# Reading a helix and strand on a universal stress protein, one nanobody edit at a time

What stands out on this surface is a single glutamate on a helix crowded with lysines and arginines. A binder here has to satisfy that acid without ignoring the positive charge around it. The target is a universal stress protein from Halobacteriales, part of a widespread family linked to survival under stress. Every structure and every change in binding described here is computed by a structure prediction model, not measured.

Target sequence: MNNRVLVPVDGSENAWKAFEFAINEHNDDTLVVLYVVNPLEGEYELTGAKKRAKKRSKQIEQEVHDRVAEHNNSVDLQYVTREGRPQEEILAYIDESNIDQVVIGTRGLSGIKRILMGSVTETIVRKASVPVNVI

Starting nanobody: QVQLQESGGGLVQAGGSLRLSCAASGSIIGVEQITWYRQAPGKQREWVATMDKDGDETYASSVEGRFTLSRDNAKNTVYLQMNSLKPEDTAVYYCNLNTLTPPYWGQGTQVTVSS

Modelled complex:
Amino acid sequence: MNNRVLVPVDGSENAWKAFEFAINEHNDDTLVVLYVVNPLEGEYELTGAKKRAKKRSKQIEQEVHDRVAEHNNSVDLQYVTREGRPQEEILAYIDESNIDQVVIGTRGLSGIKRILMGSVTETIVRKASVPVNVI
Amino acid sequence: QVQLQESGGGLVQAGGSLRLSCAASGSIIGVEQITWYRQAPGKQREWVATMDKDGDETYASSVEGRFTLSRDNAKNTVYLQMNSLKPEDTAVYYCNLNTLTPPYWGQGTQVTVSS
């Protein structure tokens, strides 16, 4: 029985740093990479936001697999998507899916608010039922 | 415990087509993701494509536009349609269900593309 390590990603540099850390430090475990699609109901259906969210999710999945391939790709990986508020979906996934620990980035470095995970990380650290490693 | 069996491989000329099958011994309804991998001799295992529970498909850049996933829930089977095959696609192809813990790797199905 190997450990299941949850790695939330959103495409930000800090999320990728946390993912790279997990690849290297948990190479004997199962990495569960979680991307939460955050639909804004009106904006999701207006201005092509839904189409952009789908495209971004596919790009993130491709990037996840590309990064694993660059690291000897023997890591046992699962890629999972959820829809909703990131902190809510991450906490729910921890409780429902036998997650043993979380590896998460501190916060996005850009001024683009939709890729910032600072308040999400704080919430996960405060409320998660398992150990959280902030990178 | 759900078991998986890959089939449909073979020898084909470059530019040709093959359809691989991944048959499950139980229901695939509710399976979060079904993923195809391939491994060429002397290379590391490589992700090819993923289908999620909603039927959304994601492909490696090396196969996008040439390979297509489909599923038949009544037969508990996922298909990988491979068109415009290249010698670089030569590999053993494996399927895997996301919800299997630990993941099981079967014998796979050999695809050989001659130039």
């Amino acid at each position: 029985m190997n450990n299941r390590v949850l790695v939330p990603v959103d495409g930000s540099e800090n999320a990728w740093k946390a993912f790279e850390f997990a690849i290297n430090e948990h190479n004997d475990d199962t990495l569960v990479v979680l991307y939460v699609v955050n639909p804004l109901e009106g904006e999701y259906e207006l201005t092509g936001a839904k189409k952009r969210a789908k495209k971004r999710s596919k790009q993130i999945e491709q990037e996840v697999h590309d990064r694993v391939a660059e690291h000897n790709n023997s890591v046992d990986l699962q890629y999972v998507t959820r829809e909703g508020r990131p902190q809510e979906e991450i906490l729910a996934y921890i409780d429902e899916s036998n997650i043993d620990q979380v590896v998460i980035g501190t916060r996005g470095l850009s001024g683009i608010k939709r890729i910032l995970m600072g308040s999400v990380t704080e919430t996960i650290v405060r409320k998660a039922s398992v150990p959280v490693n902030v990178i | 415990q759900v078991q998986l069996q890959e089939s449909g491989g073979g020898l084909v000329q470059a530019g040709g087509s093959l359809r691989l099958s991944c048959a499950a011994s139980g229901s695939i309804i509710g399976v979060e993701q079904i993923t195809w991998y391939r491994q060429a001799p002397g290379k590391q295992r490589e992700w090819v494509a993923t289908m999620d529970k909603d039927g959304d498909e994601t492909y490696a850049s090396s196969v996008e536009g040439r390979f297509t996933l489909s599923r038949d829930n009544a037969k508990n089977t996922v298909y990988l349609q491979m068109n415009s095959l290249k010698p670089e696609d030569t590999a053993v192809y494996y399927c895997n269900l996301n919800t299997l813990t630990p993941p099981y790797w079967g014998q796979g199905t050999q695809v050989t593309v001659s130039s």

Residues are numbered sequentially along each chain, so nanobody numbers may differ from antibody schemes. The glutamate is the target's Glu61, with Lys54 and Lys58 on the same helix. In the starting model, the nanobody's Thr50 and Thr58 both hydrogen-bond to it. Beside the helix runs a strand containing Gln78 and Tyr79, which CDR1 and CDR3 reach. The starting nanobody is the first parent sequence, and each mutant is compared with the parent of its moment.

## The charged contacts of CDR1 and CDR2

What happens when two acidic residues are replaced together, in p.Glu32Lys/p.Asp56Pro? In the parent sequence, Glu32 forms a salt bridge with the target's Arg82, and Asp56 forms one with Lys54.

Prediction: the mutant is computed to be unfavorable, and the parent sequence stays. The model offers no placement reliable enough to read new contacts from. A likely reason is charge: Lys32 would face Arg82 with like charge, and Pro56 has none to offer Lys54. The two effects cannot be separated here.

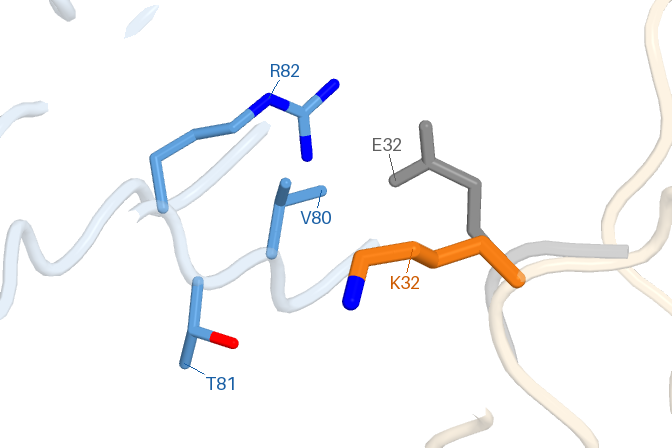
Close-up of p.Glu32Lys near the target's Val80, Thr81 and Arg82, with the old side chain gray, the new one orange and the target's residues blue; the variant is laid onto the earlier design's pose. In every panel, a dashed line is a polar contact in that particular model; the text follows the consensus of the predictions, so the two can differ.

## The strand and the helix end

How does the interface respond to p.Gln33Met/p.Glu57Leu/p.Asn98Gln? Gln33 packs against the target's Tyr79 and its side chain hydrogen-bonds to that residue's backbone. Glu57 uses its own backbone to hydrogen-bond to Lys58. Asn98 does likewise with Gln78, and also packs against it.

Prediction: this mutant underperforms the parent in silico and is not carried forward. Its pose is too uncertain to show which contacts survive. Methionine cannot replace glutamine's side-chain hydrogen bond, which may contribute, but three edits share the result.

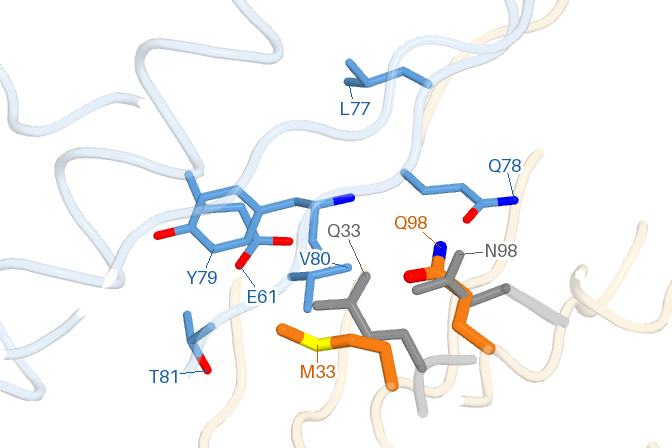
Close-up of p.Gln33Met and p.Asn98Gln near the target's Glu61, Leu77, Gln78, Tyr79, Val80 and Thr81.

What if position 33 becomes basic, in p.Gln33Arg/p.Tyr59Gln/p.Leu100Ile? Gln33 has the Tyr79 contacts just described. Tyr59 makes only fleeting contact with the target's Gln62, and Leu100 has no lasting contact.

Prediction: a loss of affinity is expected, so the parent sequence is unchanged. With the new arrangement unresolved, the contacts give no firm explanation. The most that can be said is that Gln33 is the only one of the three with substantial contacts to lose.

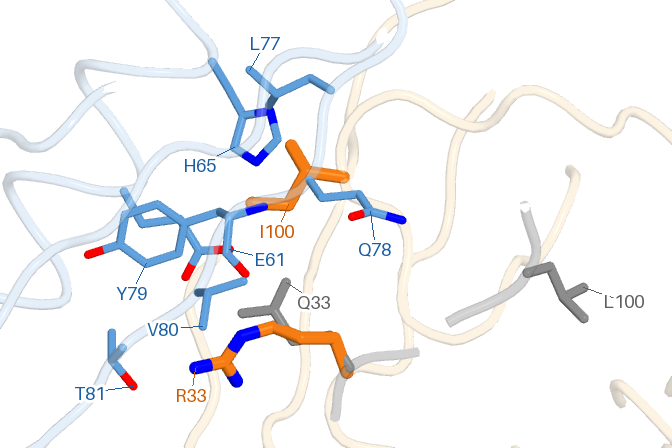
Close-up of p.Gln33Arg and p.Leu100Ile near the target's Glu61, His65, Leu77, Gln78, Tyr79, Val80 and Thr81, with the variant laid onto the earlier design's pose.

Does shortening one acidic side chain matter, as in p.Glu57Asp alone? Glu57 touches the target through a backbone hydrogen bond to Lys58.

Prediction: this single edit is computed to be unfavorable and is set aside. The charge is kept and the known bond does not involve the side chain, so the contacts do not account for the loss. Nor does the model place the variant confidently enough to reveal a new one.

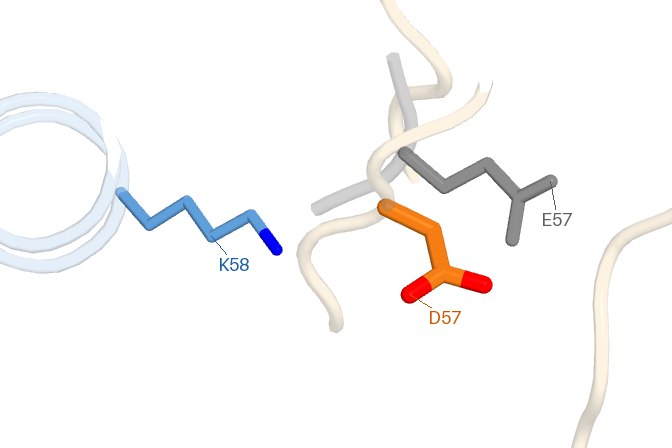
Close-up of p.Glu57Asp beside the target's Lys58.

And what does a negative charge do at the strand, in p.Asn98Glu alone? Asn98 packs against the target's Gln78 and bonds to it through its backbone.

Prediction: the mutant is expected to reduce affinity, and Asn98 remains. No dependable new pose emerges. One inference is size: glutamate is longer than asparagine and may fit less easily against Gln78.

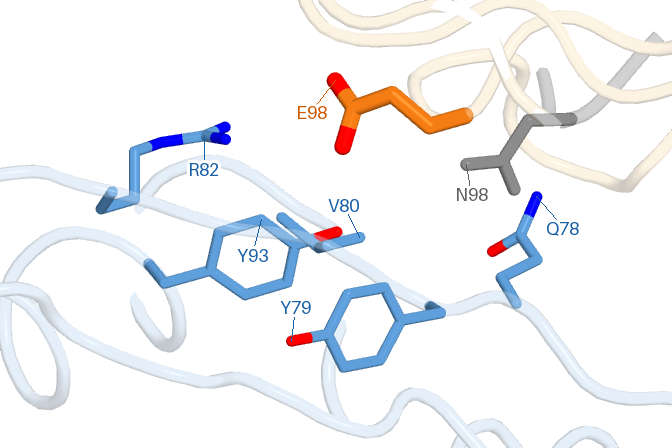
Close-up of p.Asn98Glu near the target's Gln78, Tyr79, Val80, Arg82 and Tyr93.

Does arginine at position 33 fare differently in other company, as p.Gln33Arg/p.Pro103Gly? Gln33 still holds Tyr79 in the parent, while Pro103 makes no steady contact with the target.

Prediction: it underperforms in silico, and neither edit is kept. Again the modelled interface is too unsure to interpret. Arginine is larger than glutamine and carries a charge, which may disturb the fit at Tyr79, though the glycine could also play a part.

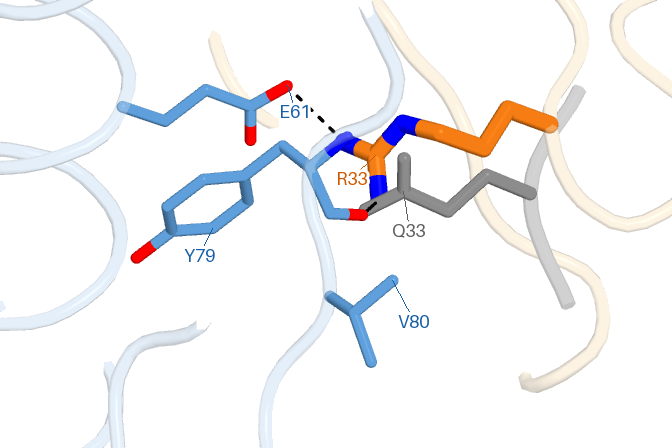
Close-up of p.Gln33Arg near the target's Glu61, Tyr79 and Val80.

## Across CDR2 and CDR3

Can aspartate at position 57 work alongside other changes, in p.Glu57Asp/p.Tyr59Gln/p.Thr101Val? Glu57 has its backbone bond to Lys58. Tyr59 grazes the target's Gln62, and Thr101 grazes Arg4 and Gln78.

Prediction: the mutant is computed to be roughly neutral, so the parent sequence stands. Asp57 keeps the backbone bond, Gln59 gains one to Gln62, and Val101 packs against Arg4. Elsewhere, Gln44 hydrogen-bonds to the backbone of Asn73 and Pro103 packs on Gln78. The price is the Glu32–Arg82 salt bridge, Gln33's bond to Tyr79 and Thr58's bond to Glu61. Gains and losses plausibly offset each other.

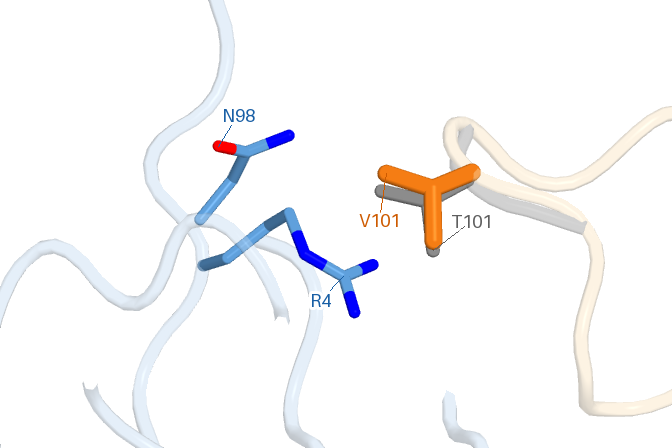
Close-up of p.Thr101Val near the target's Arg4 and Asn98, with the old binder laid onto the new pose.

What remains of the earlier triple mutant if position 57 is left alone, giving p.Gln33Met/p.Asn98Gln? Both original residues contact the strand, Gln33 at Tyr79 and Asn98 at Gln78.

Prediction: affinity is again expected to fall, and the parent sequence is retained. The loss therefore does not require Leu57. The model settles on no trustworthy pose, and which of the two remaining edits matters more is unknown.

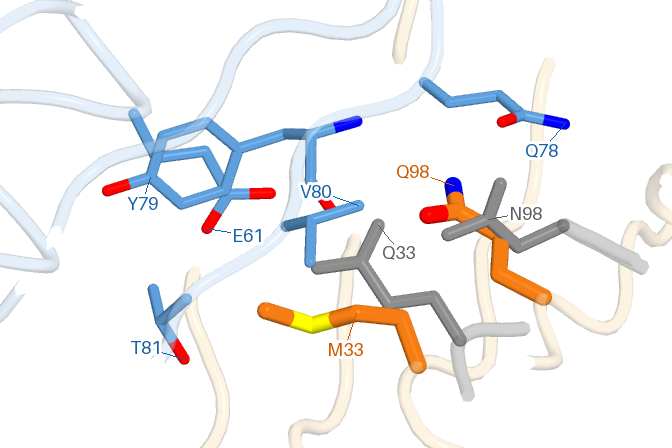
Close-up of p.Gln33Met and p.Asn98Gln near the target's Glu61, Gln78, Tyr79, Val80 and Thr81.

What about the helix contacts, in p.Thr50Ile/p.Asp56Glu? Thr50 hydrogen-bonds to the target's Glu61 and packs against it, while Asp56 pairs with Lys54.

Prediction: the pair is computed to be unfavorable and goes no further. The new contacts cannot be read with confidence. Isoleucine's side chain cannot hydrogen-bond to Glu61, a likely cost. Glu56 keeps the negative charge but is longer, and its share of the loss is unclear.

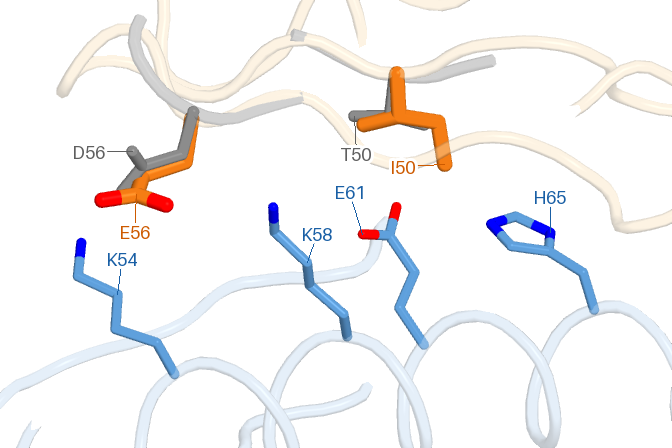
Close-up of p.Thr50Ile and p.Asp56Glu near the target's Lys54, Lys58, Glu61 and His65, with the variant laid onto the earlier design's pose.

## The rim of CDR2

What do two changes at lightly used positions do, in p.Asp52Asn/p.Tyr59Leu? Asp52 has no steady target contact, and Tyr59 only grazes Gln62.

Prediction: this mutant outperforms the parent in silico, and both edits are carried forward. Asn52 still makes no steady contact, while Leu59 forms a backbone hydrogen bond to Gln62. Thr58 now packs on Gln62, and Thr99 gains a backbone bond to Gln78. Leucine is smaller than tyrosine, which may allow a closer approach, but the pair is not tested apart.

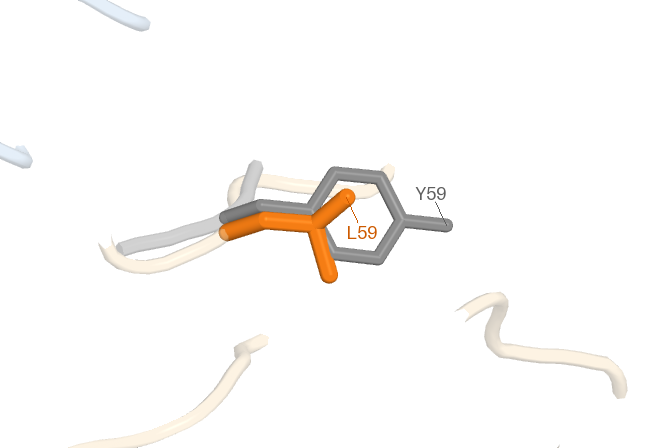
Close-up of p.Tyr59Leu, with no target residue close enough to be drawn.

## The tip of CDR3

Is a greasy side chain needed at position 100, or will p.Leu100Thr do? In the new parent sequence, Leu100 packs on the target's Ser97.

Prediction: the edit is expected to enhance affinity, and Thr100 joins the parent sequence. Thr100 itself has no steady contact in this model. Trp47 begins to pack on Glu61, but Thr58's packing on Gln62 and Thr99's bond to Gln78 disappear. The contacts do not explain the gain.

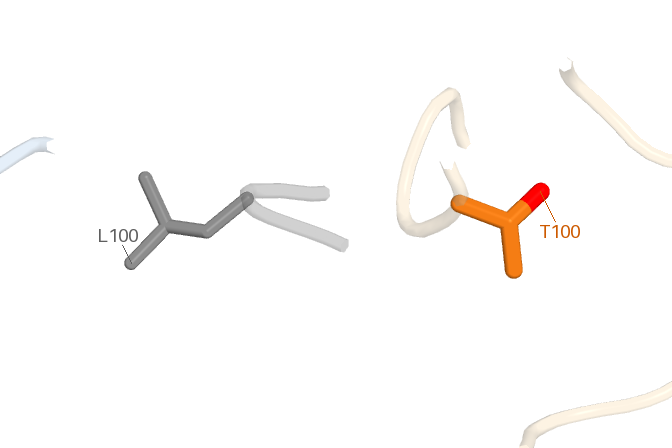
Close-up of p.Leu100Thr, with the old binder laid onto the new pose and no target residue close enough to be drawn.

What if much of the loop is rewritten, in p.Asn96Phe/p.Pro102Glu/p.Pro103Asn? Asn96 lacks a steady contact, Pro102 packs on the target's Asn2, and Pro103 packs on Asp76.

Prediction: the triple mutant is computed to be favorable and becomes the parent sequence. Phe96 packs on Asp76, Asn103 hydrogen-bonds to Thr30, and Glu102 makes only passing contact with Arg4 and Asn98. The nanobody's Arg45 now packs on Ser74 and hydrogen-bonds to the backbones of Ser74 and Val75. Trp47's packing on Glu61 and Thr101's on Asn2 are lost. Asparagine's polar side chain can form a hydrogen bond that proline's cannot, a plausible part of the gain.

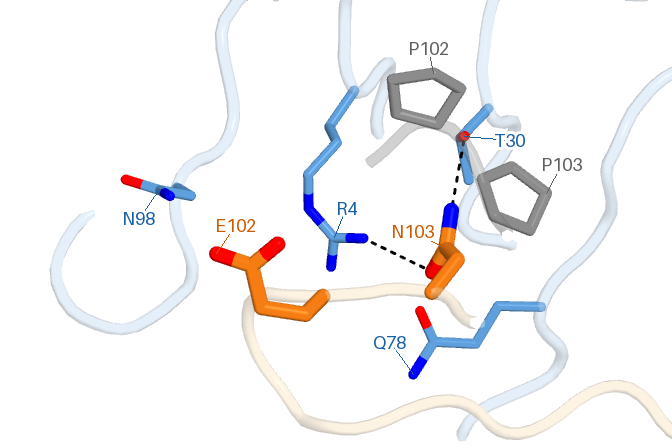
Close-up of p.Pro102Glu and p.Pro103Asn near the target's Arg4, Thr30, Gln78 and Asn98, with the old binder laid onto the new pose.

Would leucine suit position 100 now that its neighbors differ, as p.Thr100Leu? Thr100 currently makes a backbone hydrogen bond to the target's Arg4.

Prediction: the change is computed to be close to neutral, and Thr100 stays. Leu100 keeps the backbone bond and adds packing on Tyr93, a natural partner for a nonpolar side chain. Arg45, however, loses its bond to the backbone of Val75, which may cancel the benefit.

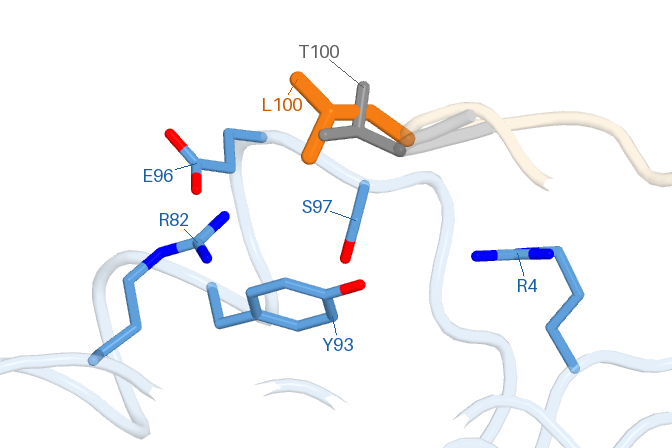
Close-up of p.Thr100Leu near the target's Arg4, Arg82, Tyr93, Glu96 and Ser97.

## Between the helix and the loops

How does p.Thr58Asn/p.Thr101Pro change the grip on both sides of the site? Thr58 hydrogen-bonds to and packs on the target's Glu61. Thr101 packs on Ser97 and Asn98.

Prediction: the double mutant outperforms its parent in silico, so both edits are carried forward. Asn58 keeps the bond to Glu61, adds one to the backbone of Lys58, and packs on Lys58. Pro101 still packs on Asn98. Tyr37 reaches His65, Gln44 bonds to Asn72, and Trp47 packs on Glu61. Against this, the salt bridges Glu32–Arg82 and Arg45–Asp76 vanish, as does Gln33's packing on Tyr79. Asparagine's polar amide can serve two partners, a likely advantage at position 58, though Pro101 arrives with it.

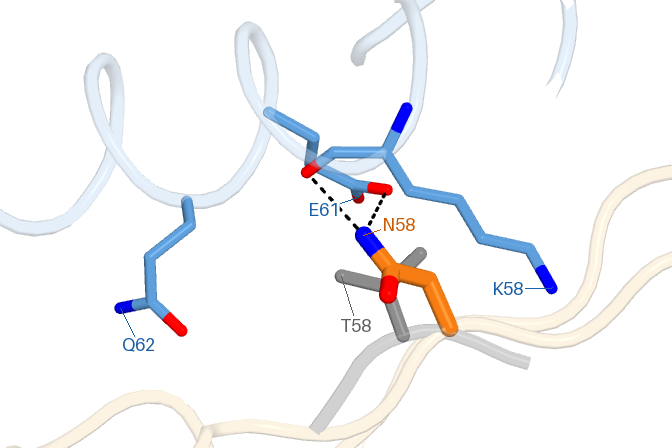
Close-up of p.Thr58Asn near the target's Lys58, Glu61 and Gln62.

Can a large aromatic replace the acid facing Lys54, in p.Asp56Trp/p.Asn98Thr/p.Thr99Pro? Asp56 holds its salt bridge with Lys54, Asn98 packs on Gln78, and Thr99 only grazes Arg4.

Prediction: the mutant is computed to be strongly unfavorable, and the parent sequence stays. Trp56 packs on Val37, Ala53, Lys54 and Glu83 and hydrogen-bonds to Glu83. Thr98 still packs on Gln78, while Pro99 only grazes Arg4 and Gln78. The whole pose shifts: the nanobody's Glu64 pairs with Lys58, but Gln44 loses Asn72 and Thr100 loses Ser97. Tryptophan makes many contacts yet cannot replace the lost charge pairing, a possible reason, though three edits share the outcome.

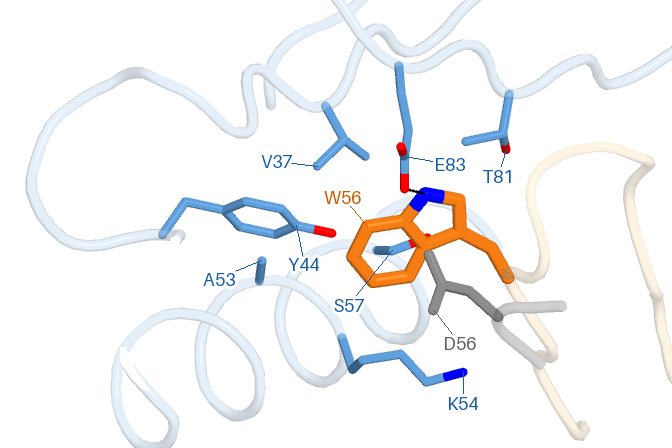
Close-up of p.Asp56Trp near the target's Val37, Tyr44, Ala53, Lys54, Ser57, Thr81 and Glu83, with the old binder laid onto the new pose.

The overall best is therefore the p.Thr58Asn/p.Thr101Pro mutant, with all the edits it inherited. It is computed to be far more favorable than the starting nanobody, and its interface is modelled with confidence.

Final nanobody: QVQLQESGGGLVQAGGSLRLSCAASGSIIGVEQITWYRQAPGKQREWVATMNKDGDENLASSVEGRFTLSRDNAKNTVYLQMNSLKPEDTAVYYCFLNTTPENYWGQGTQVTVSS

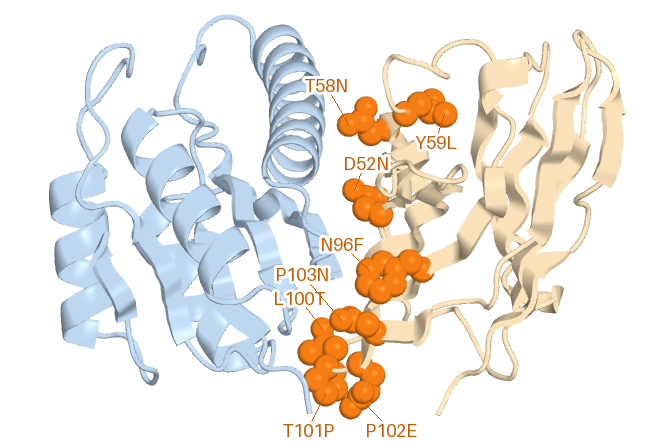
The whole final complex, with the target pale blue, the binder pale orange, and the side chains that differ from the start shown as orange spheres.

## What this target wants from a binder

Which positions carry the interface? On the helix, the predictions favor small polar side chains facing Glu61: Thr50, and Asn58, which also reaches Lys58. They favor an acid at position 56 for Lys54. Proline, glutamate and tryptophan there all sit in losing mutants, though never alone. Glu57 is best left in place, since aspartate alone is unfavorable and only breaks even in company.

On the strand, Gln33 and Asn98 are the safest choices. Methionine and arginine at 33 appear only in losing combinations. At 98, glutamate loses alone, while glutamine and threonine lose in company.

What helps around the edges? The loops and nearby strands accept aromatic Phe96 against Asp76, polar Asn103 for Thr30, and framework Arg45 along Ser74 and Val75. Leu59 and Pro101 also belong to favorable combinations. Position 100 is more forgiving: threonine improves on leucine once, but the reverse change later is nearly neutral.

What should be avoided? The predictions advise against giving up the negative charge near Lys54, lengthening Asn98, or judging an edit by its number of contacts alone.